Designing a helical minibinder for the methanesulfonate monooxygenase small subunit

This site posed a problem of mixed chemistry. Spread over strands, loops and a stretch of helix, it placed aromatic and aliphatic side chains beside charged groups and accessible backbone. A binder had to cover the nonpolar surface while finding partners for the polar atoms it shielded from water.

The target was the small subunit of a bacterial methanesulfonate monooxygenase: MESPQTIEALIYKSCLILDDKDFDGYLGLCDTAFHYSVSTYNPEIRKDMIWLEHDLEGMKTLFSNLSKHNSNYYPLSRRARIYVVEKLEDGLKTKVTSALQVFRTSLDGGVTELFAMGKMIDVVQMYDEGLKFLDRNIRLEARMLGFGFHIPF

The starting binder had 69 residues, arranged in two helices: SPEELERRARREFMAFYDEQLAEFKEYLREDRPGLSEEEIRELVEKFERAFRRSFERYMRDFREAVRER

Predicted structure:
Amino acid sequence: MESPQTIEALIYKSCLILDDKDFDGYLGLCDTAFHYSVSTYNPEIRKDMIWLEHDLEGMKTLFSNLSKHNSNYYPLSRRARIYVVEKLEDGLKTKVTSALQVFRTSLDGGVTELFAMGKMIDVVQMYDEGLKFLDRNIRLEARMLGFGFHIPF
Amino acid sequence: SPEELERRARREFMAFYDEQLAEFKEYLREDRPGLSEEEIRELVEKFERAFRRSFERYMRDFREAVRER
């Protein structure tokens, strides 16, 4: 399965296809060992705490429960901006740190509101078919959002 | 105290779980109206198992962080 050849193309395509609810396309960007997590920083203990995590099979299950077309429940729009690209010590993996903003637009009034904000921390690796995600950690600014994490950021 | 920190962390995770379960059920009702009651029960059970695993990891990591302070 063909995958983007550059970091920017991979990161931005992932956001676009999630916005379009193309979950099969998103899974196609993921390695078989893919891991996803959502975390926040806890200043009382000075540690990032993982609230939720899925392996690739967990992501498949999550997506199998979602509408693929014209769903009104979570009309999300993602904006990512790459801050840091850092090749890891093994020479194979690359860590990508992006700012992430997720917006939701109300269908009734056209009001757009900030739904989530934080960092998107990806580990990616090049394969014959292009770059794929090994890990995505969503490090949120707030622990309670009022909306479900059953749709990946 | 460590005991109070742990109780607070547990309460926070349970509040998170309750919110996420409620959102998931609302999603199923609105976007998957063709599901039978049995199918909904099965999906909710999978959801609960995933969150139980996350809870166990969260509390383990929290206790370790408190001990290392």

All structures and binding effects described here came from computation, and none was measured. Each variant was made from, and compared with, the best design so far, called the reference. Mutations always refer to the binder.

Y27I/R57K ranked lower than the starting design. In helix 1, Y27 had hydrogen-bonded to the backbone of target N65 and S67 and lain against L66 and H150. Isoleucine kept H150 and touched target Y73, but had no hydroxyl for those bonds. In helix 2, K57 still touched target E53 without arginine's salt bridge. Either loss could have contributed.

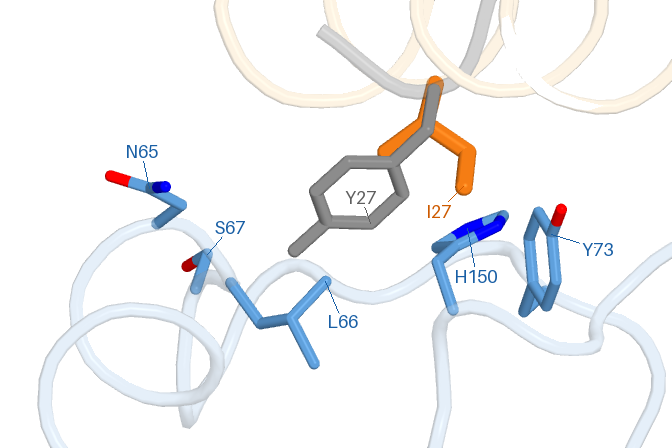
Y27I near target N65, L66, S67 and H150, with the old side chain gray, the new one orange and target residues blue. The close-ups each come from a single predicted structure, whose polar contacts are dashed; a bond that most other predictions lack is treated as absent in the text.

Predicted binding was weaker with E12Y/F13W, both in helix 1. Y12 traded a salt bridge with target R143 for contact with target W51. W13 stayed against W51 and added a hydrogen bond to its backbone. That bond may not have made up for the lost charge pair, or the two larger rings may have crowded each other.

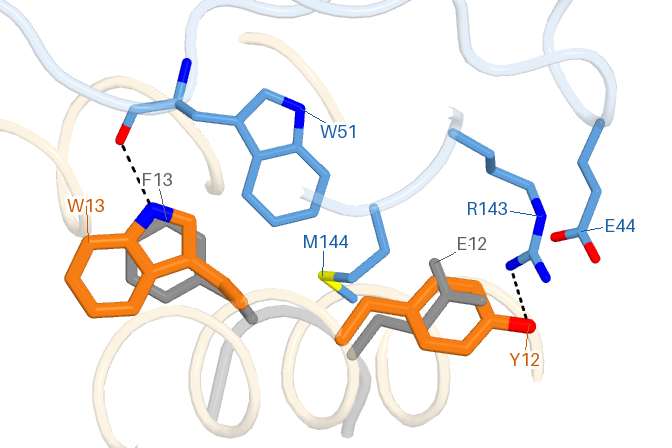
E12Y and F13W with target E44, W51, R143 and M144.

S54N left predicted affinity essentially unchanged. Serine in helix 2 had only grazed the target strand, whereas asparagine rested on target L52 and hydrogen-bonded to the E53 backbone. A new hydrogen bond often just replaces one with water, which may explain the tie. The serine was kept.

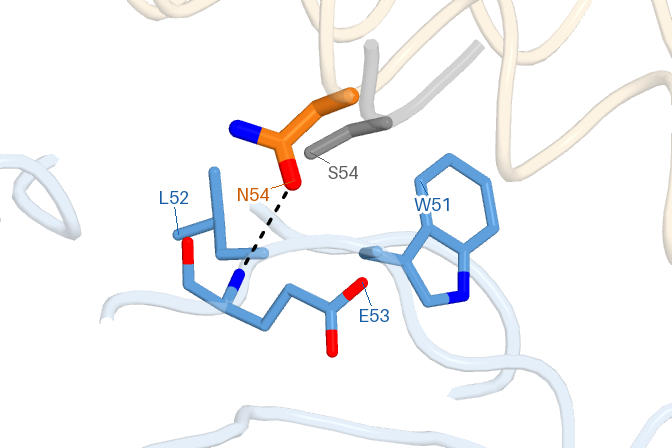
S54N beside target W51, L52 and E53.

Y27F/F51N was expected to be a weaker binder. F27 retained ring contacts with target L66 and H150 but lost the backbone hydrogen bonds, and binder R32 also let go of the target N65 backbone. In helix 2, F51 had covered target L52, while asparagine found no lasting partner. Polar anchoring and nonpolar cover were thus lost together.

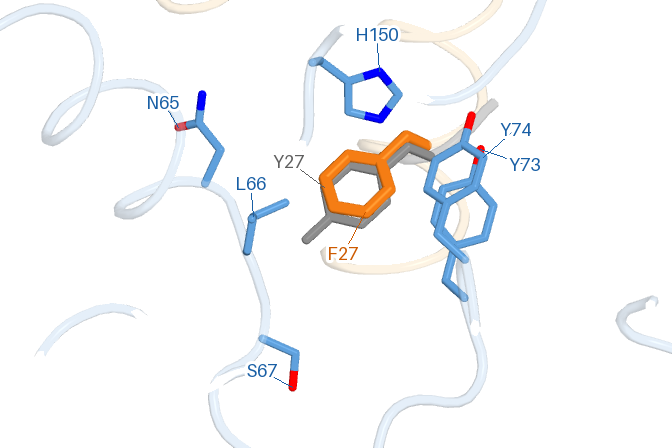
Y27F among target N65, L66, S67, Y73 and H150.

Predicted affinity fell steeply with E23P/K46I, and no reliable complex was modelled. E23 had hydrogen-bonded to target Y74 and lain over F147 and G148, while K46 in helix 2 hardly reached target T61. Proline lacks the amide hydrogen that a helix needs, so distortion of helix 1 was the likelier cause.

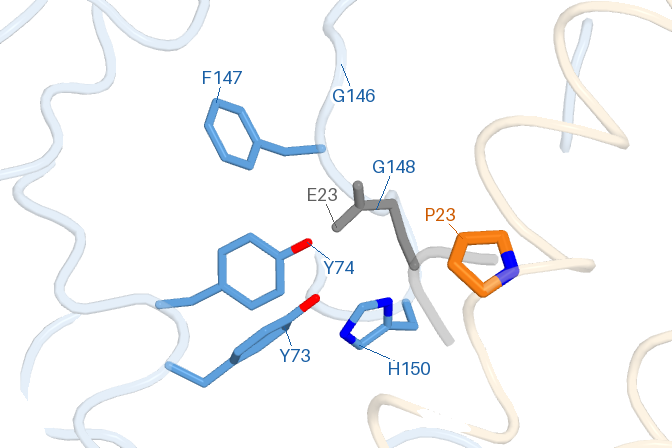
E23P, overlaid on the reference pose, near target Y74, F147 and G148.

D31S/D61E ranked below the reference. At the end of helix 1, serine gave up aspartate's hydrogen bond to target S71. In helix 2, E61 remained as marginal to target M49 as D61 had been, while binder F62 lost M49 and A65 lost target K47. Both ends of the interface appeared to loosen.

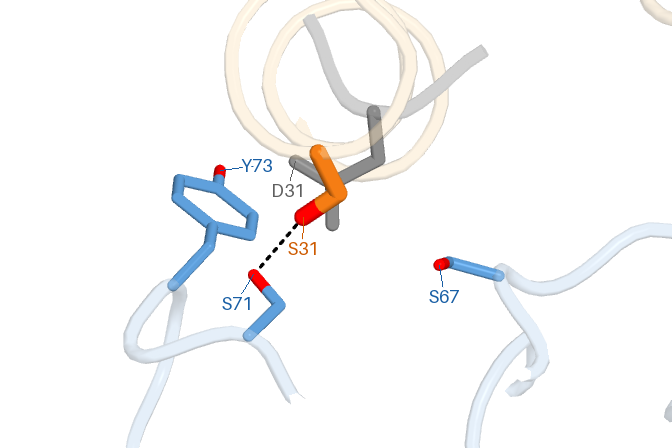
D31S beside target S67, S71 and Y73.

With F13Y/K46R, predicted binding was stronger, and this variant became the reference. Y13 preserved the ring contact with target W51 and added a hydrogen bond to its backbone, while R46 settled against target T61. Binder S54 also bonded to the target E53 backbone, and binder E68 paired with target K47. Tyrosine plausibly suited this mixed surface, but W13 had made similar contacts in a weaker-ranking pair, and neither mutation was tested alone.

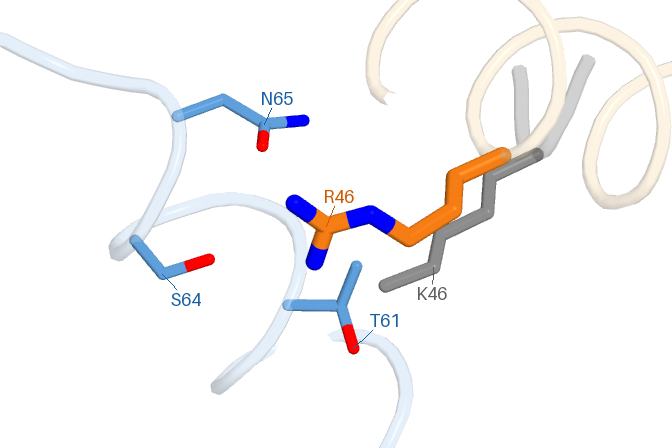
K46R near target T61, S64 and N65.

R57N increased predicted affinity and was carried forward. Arginine had lain against target E53 and formed a salt bridge, whereas the shorter, neutral asparagine made a hydrogen bond to it. A positive charge was evidently unnecessary here. An exposed salt bridge can be worth little once a long side chain has been immobilized, although the contacts alone did not explain the gain.

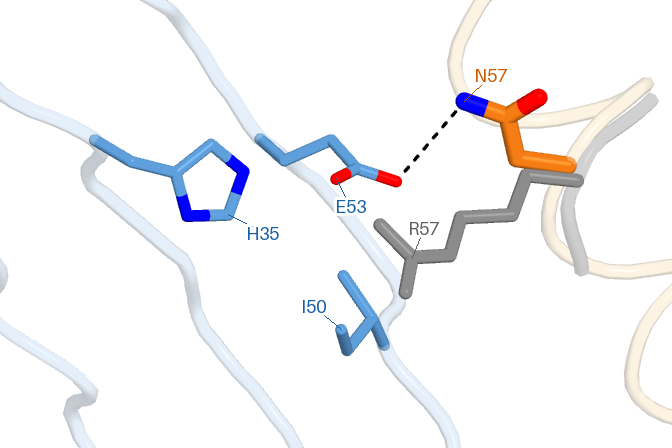
R57N with target H35, I50 and E53.

The L43Q/F62W variant, with both changes in helix 2, ranked lower. Leucine had by now only brushed target N65, and glutamine gained a hydrogen bond to it. W62 covered target I45 and M49 just as phenylalanine had. No lost contact accounted for the result, though the larger indole may have fitted less well.

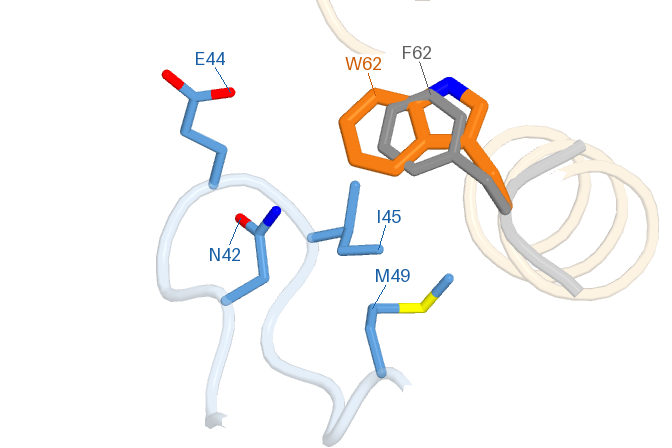
F62W near target N42, E44, I45 and M49.

Predicted binding was much weaker for L5I/F24W, both in helix 1. Either residue at position 5 scarcely reached target E44. W24 kept phenylalanine's contacts with target N65 and H150 and added L66, while binder S54 lost target L52. The bulkier ring may have shifted the binder, but the contacts did not explain so large a drop.

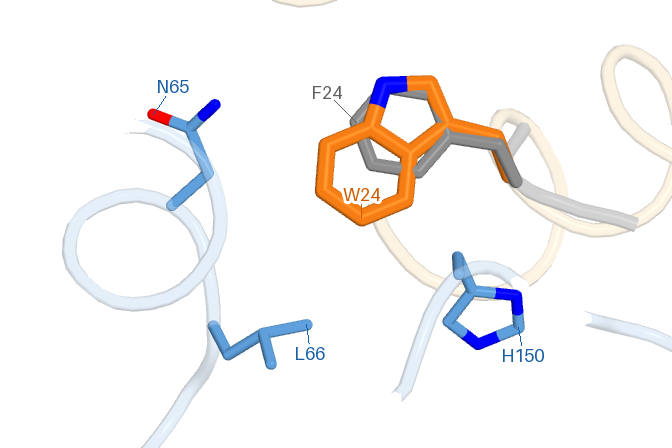
F24W against target N65, L66 and H150.

R8H/D61W ranked far lower and yielded no trustworthy bound structure. R8 in helix 1 had formed a salt bridge with target E44, which the shorter, mostly neutral histidine was unlikely to maintain. Tryptophan added considerable bulk where D61 had skimmed target K47 and M49. Either change might have upset docking.

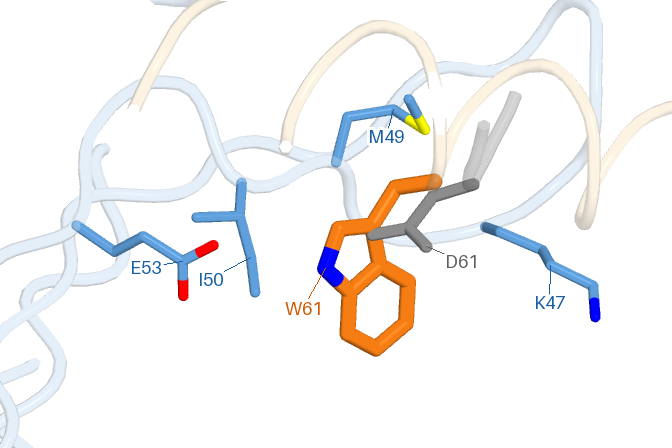
D61W near target K47, M49, I50 and E53.

F24W/Y58L was expected to be a far weaker binder, and its placement on the target was uncertain. F24 had rested on target N65 and H150, and Y58 in helix 2 on target M49 and W51. Leucine removed an aromatic face, but W24 had already appeared in another large decline, so Y58L could not be blamed alone.

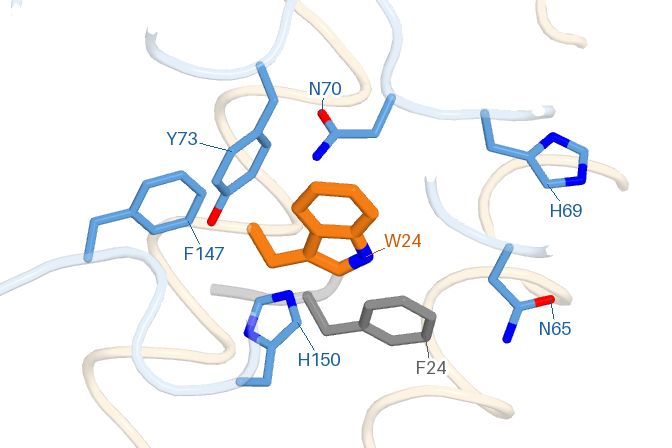
F24W near target N65, Y73, F147 and H150.

Predicted affinity decreased sharply with F16K/E19Y in helix 1. F16 had nestled against target W51 and F149. Lysine kept W51 and reached L145, but lost F149 and brought a charge into a nonpolar patch. Y19 contacted target G146 and bonded to its backbone, giving up the salt bridge that E19 made with target R143 in this reference. Both changes probably mismatched their surroundings.

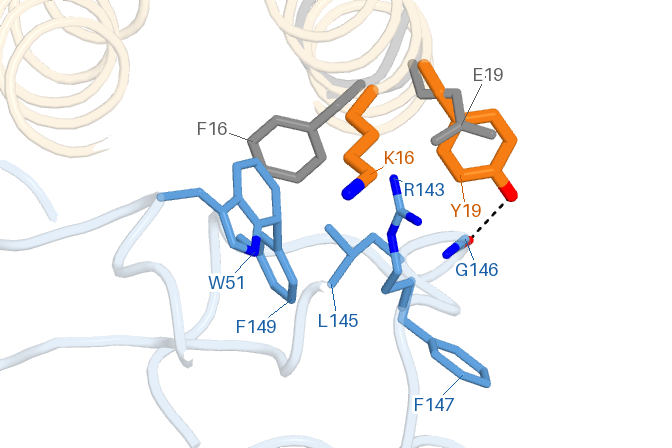
F16K and E19Y with target W51, R143, G146 and F149.

E19L/A65M also ranked lower. L19 touched target G146 but could not pair with R143. Near the end of helix 2, methionine extended alanine's contact with target I45 to K47 and M49, while binder S54 lost target L52. The added nonpolar contact may have failed to offset the missing salt bridge, or may itself have displaced the helix.

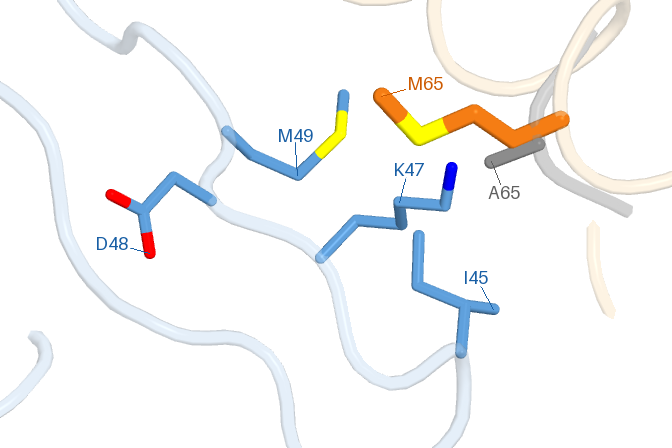
A65M beside target I45, K47, D48 and M49.

For F16Y/F62P, predicted binding was far weaker, with no dependable model of the complex. Tyrosine added a hydroxyl where F16 had met target W51 and F149. Proline removed the ring covering target I45 and M49 and probably disturbed helix 2, so this variant said little about tyrosine itself.

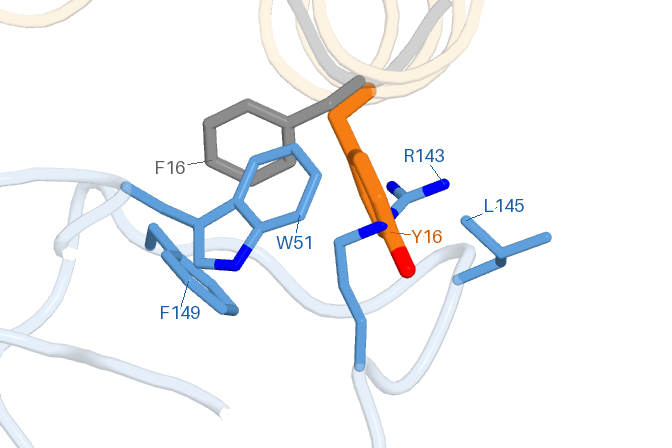
F16Y, overlaid on the reference pose, with target W51, R143, L145 and F149.

F16L/F24M ranked far below the reference. L16 still touched target W51 and F149, but M24 lost target N65 and hardly met H150. Binder Y27 also lost its bond to the target S67 backbone. Since both replacements were hydrophobic, the result suggested that the flat shape of one or both rings mattered.

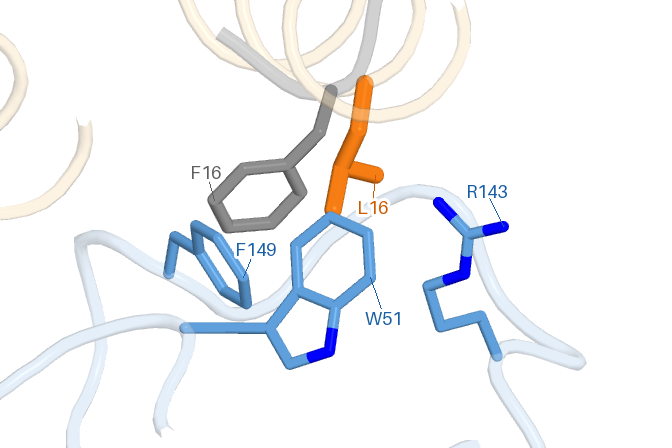
F16L near target W51, R143 and F149.

Predicted affinity held about level with F62Y. The ring stayed on target I45 and M49, and the hydroxyl gained no hydrogen bond to the target. The position appeared to tolerate that small addition without profiting from it, and F62 was retained.

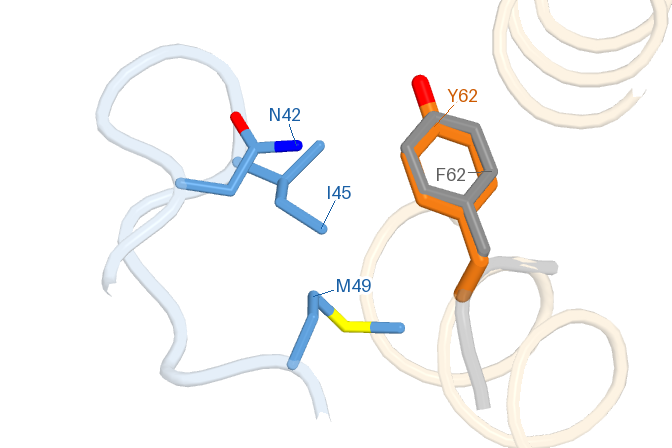
F62Y beside target N42, I45 and M49.

Y58F ranked about the same as the reference, which stayed in place. Phenylalanine covered target M49 and W51 as tyrosine had. With this mutation isolated, the hydroxyl appeared dispensable, and the ring seemed to supply the useful contact.

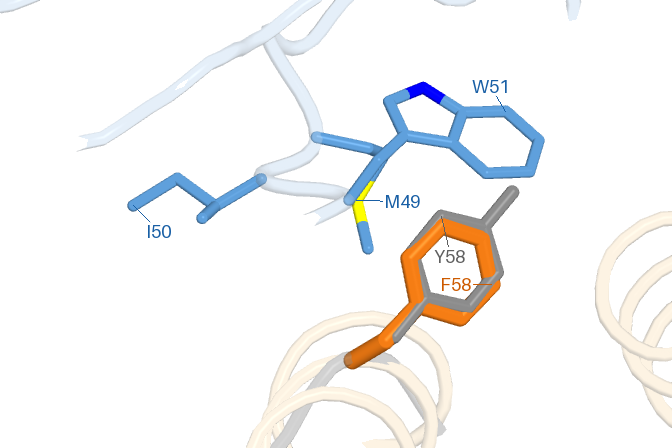
Y58F against target M49, I50 and W51.

L43R/A65G was expected to be a stronger binder and became the reference. Where leucine had hardly touched target N65, arginine hydrogen-bonded to N65 and to the S64 backbone. Glycine largely withdrew from target I45, while binder D61 gained a backbone hydrogen bond, and binder E64 a salt bridge, with target K47. Binder R32 also reached the target S64 backbone, though R46 lost a bond to N65. Arginine's reach, or closer seating allowed by glycine, could have produced the gain.

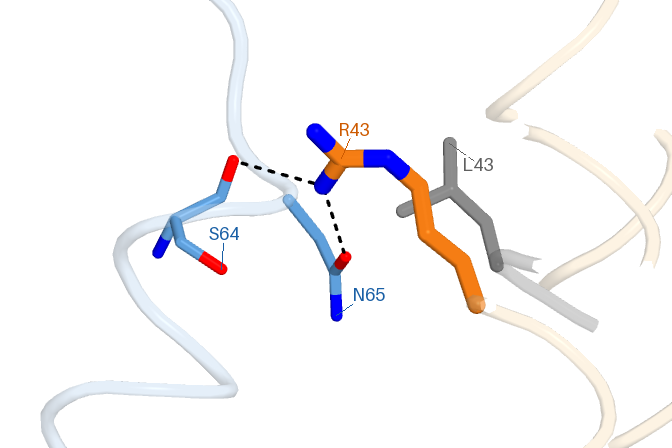
L43R with target S64 and N65.

The best design overall combined F13Y, L43R, K46R, R57N and A65G. It ranked far higher than the start, and its interface was modelled with confidence.

Its sequence was: SPEELERRARREYMAFYDEQLAEFKEYLREDRPGLSEEEIRERVERFERAFRRSFENYMRDFREGVRER

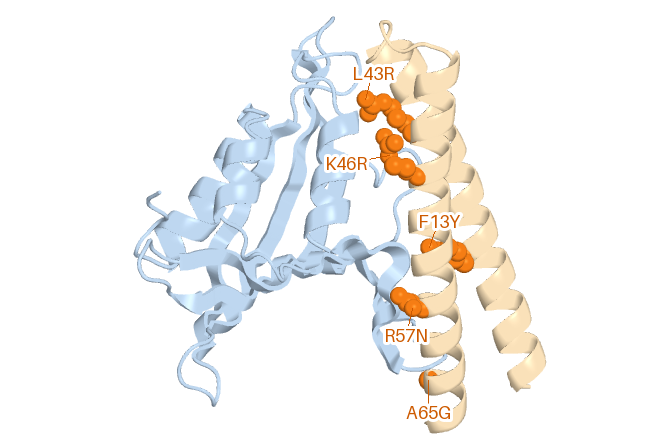
The whole final complex, with the target pale blue, the binder pale orange and side chains that differ from the start as orange spheres.

The predictions favored an aromatic center on the binder: Y13 and F16 on target W51, with F16 also on F149; F24 and Y27 on target H150; and F51 on target L52. Positions 58 and 62, covering target M49 together with W51 and I45 respectively, accepted either phenylalanine or tyrosine. Binder Q20, never varied, hydrogen-bonded to the backbone of target F147 and F149.

Around that center, the predictions favored polar side chains with suitable reach: R8 for target E44, Y27's hydroxyl and D31 for target S67 and S71, R32 and R43 for target S64 and N65, and E64 for target K47. The clearest isolated gain came from neutral N57 facing target E53, and small residues fared best at position 65.

They disfavored variants that put proline within a helix, replaced F16 or F24, introduced tryptophan, or removed the acids at positions 12 and 19 near target R143. Those warnings came from paired mutations, so the individual causes remained inferences. Across the series, extra contacts alone were a poor guide to predicted binding.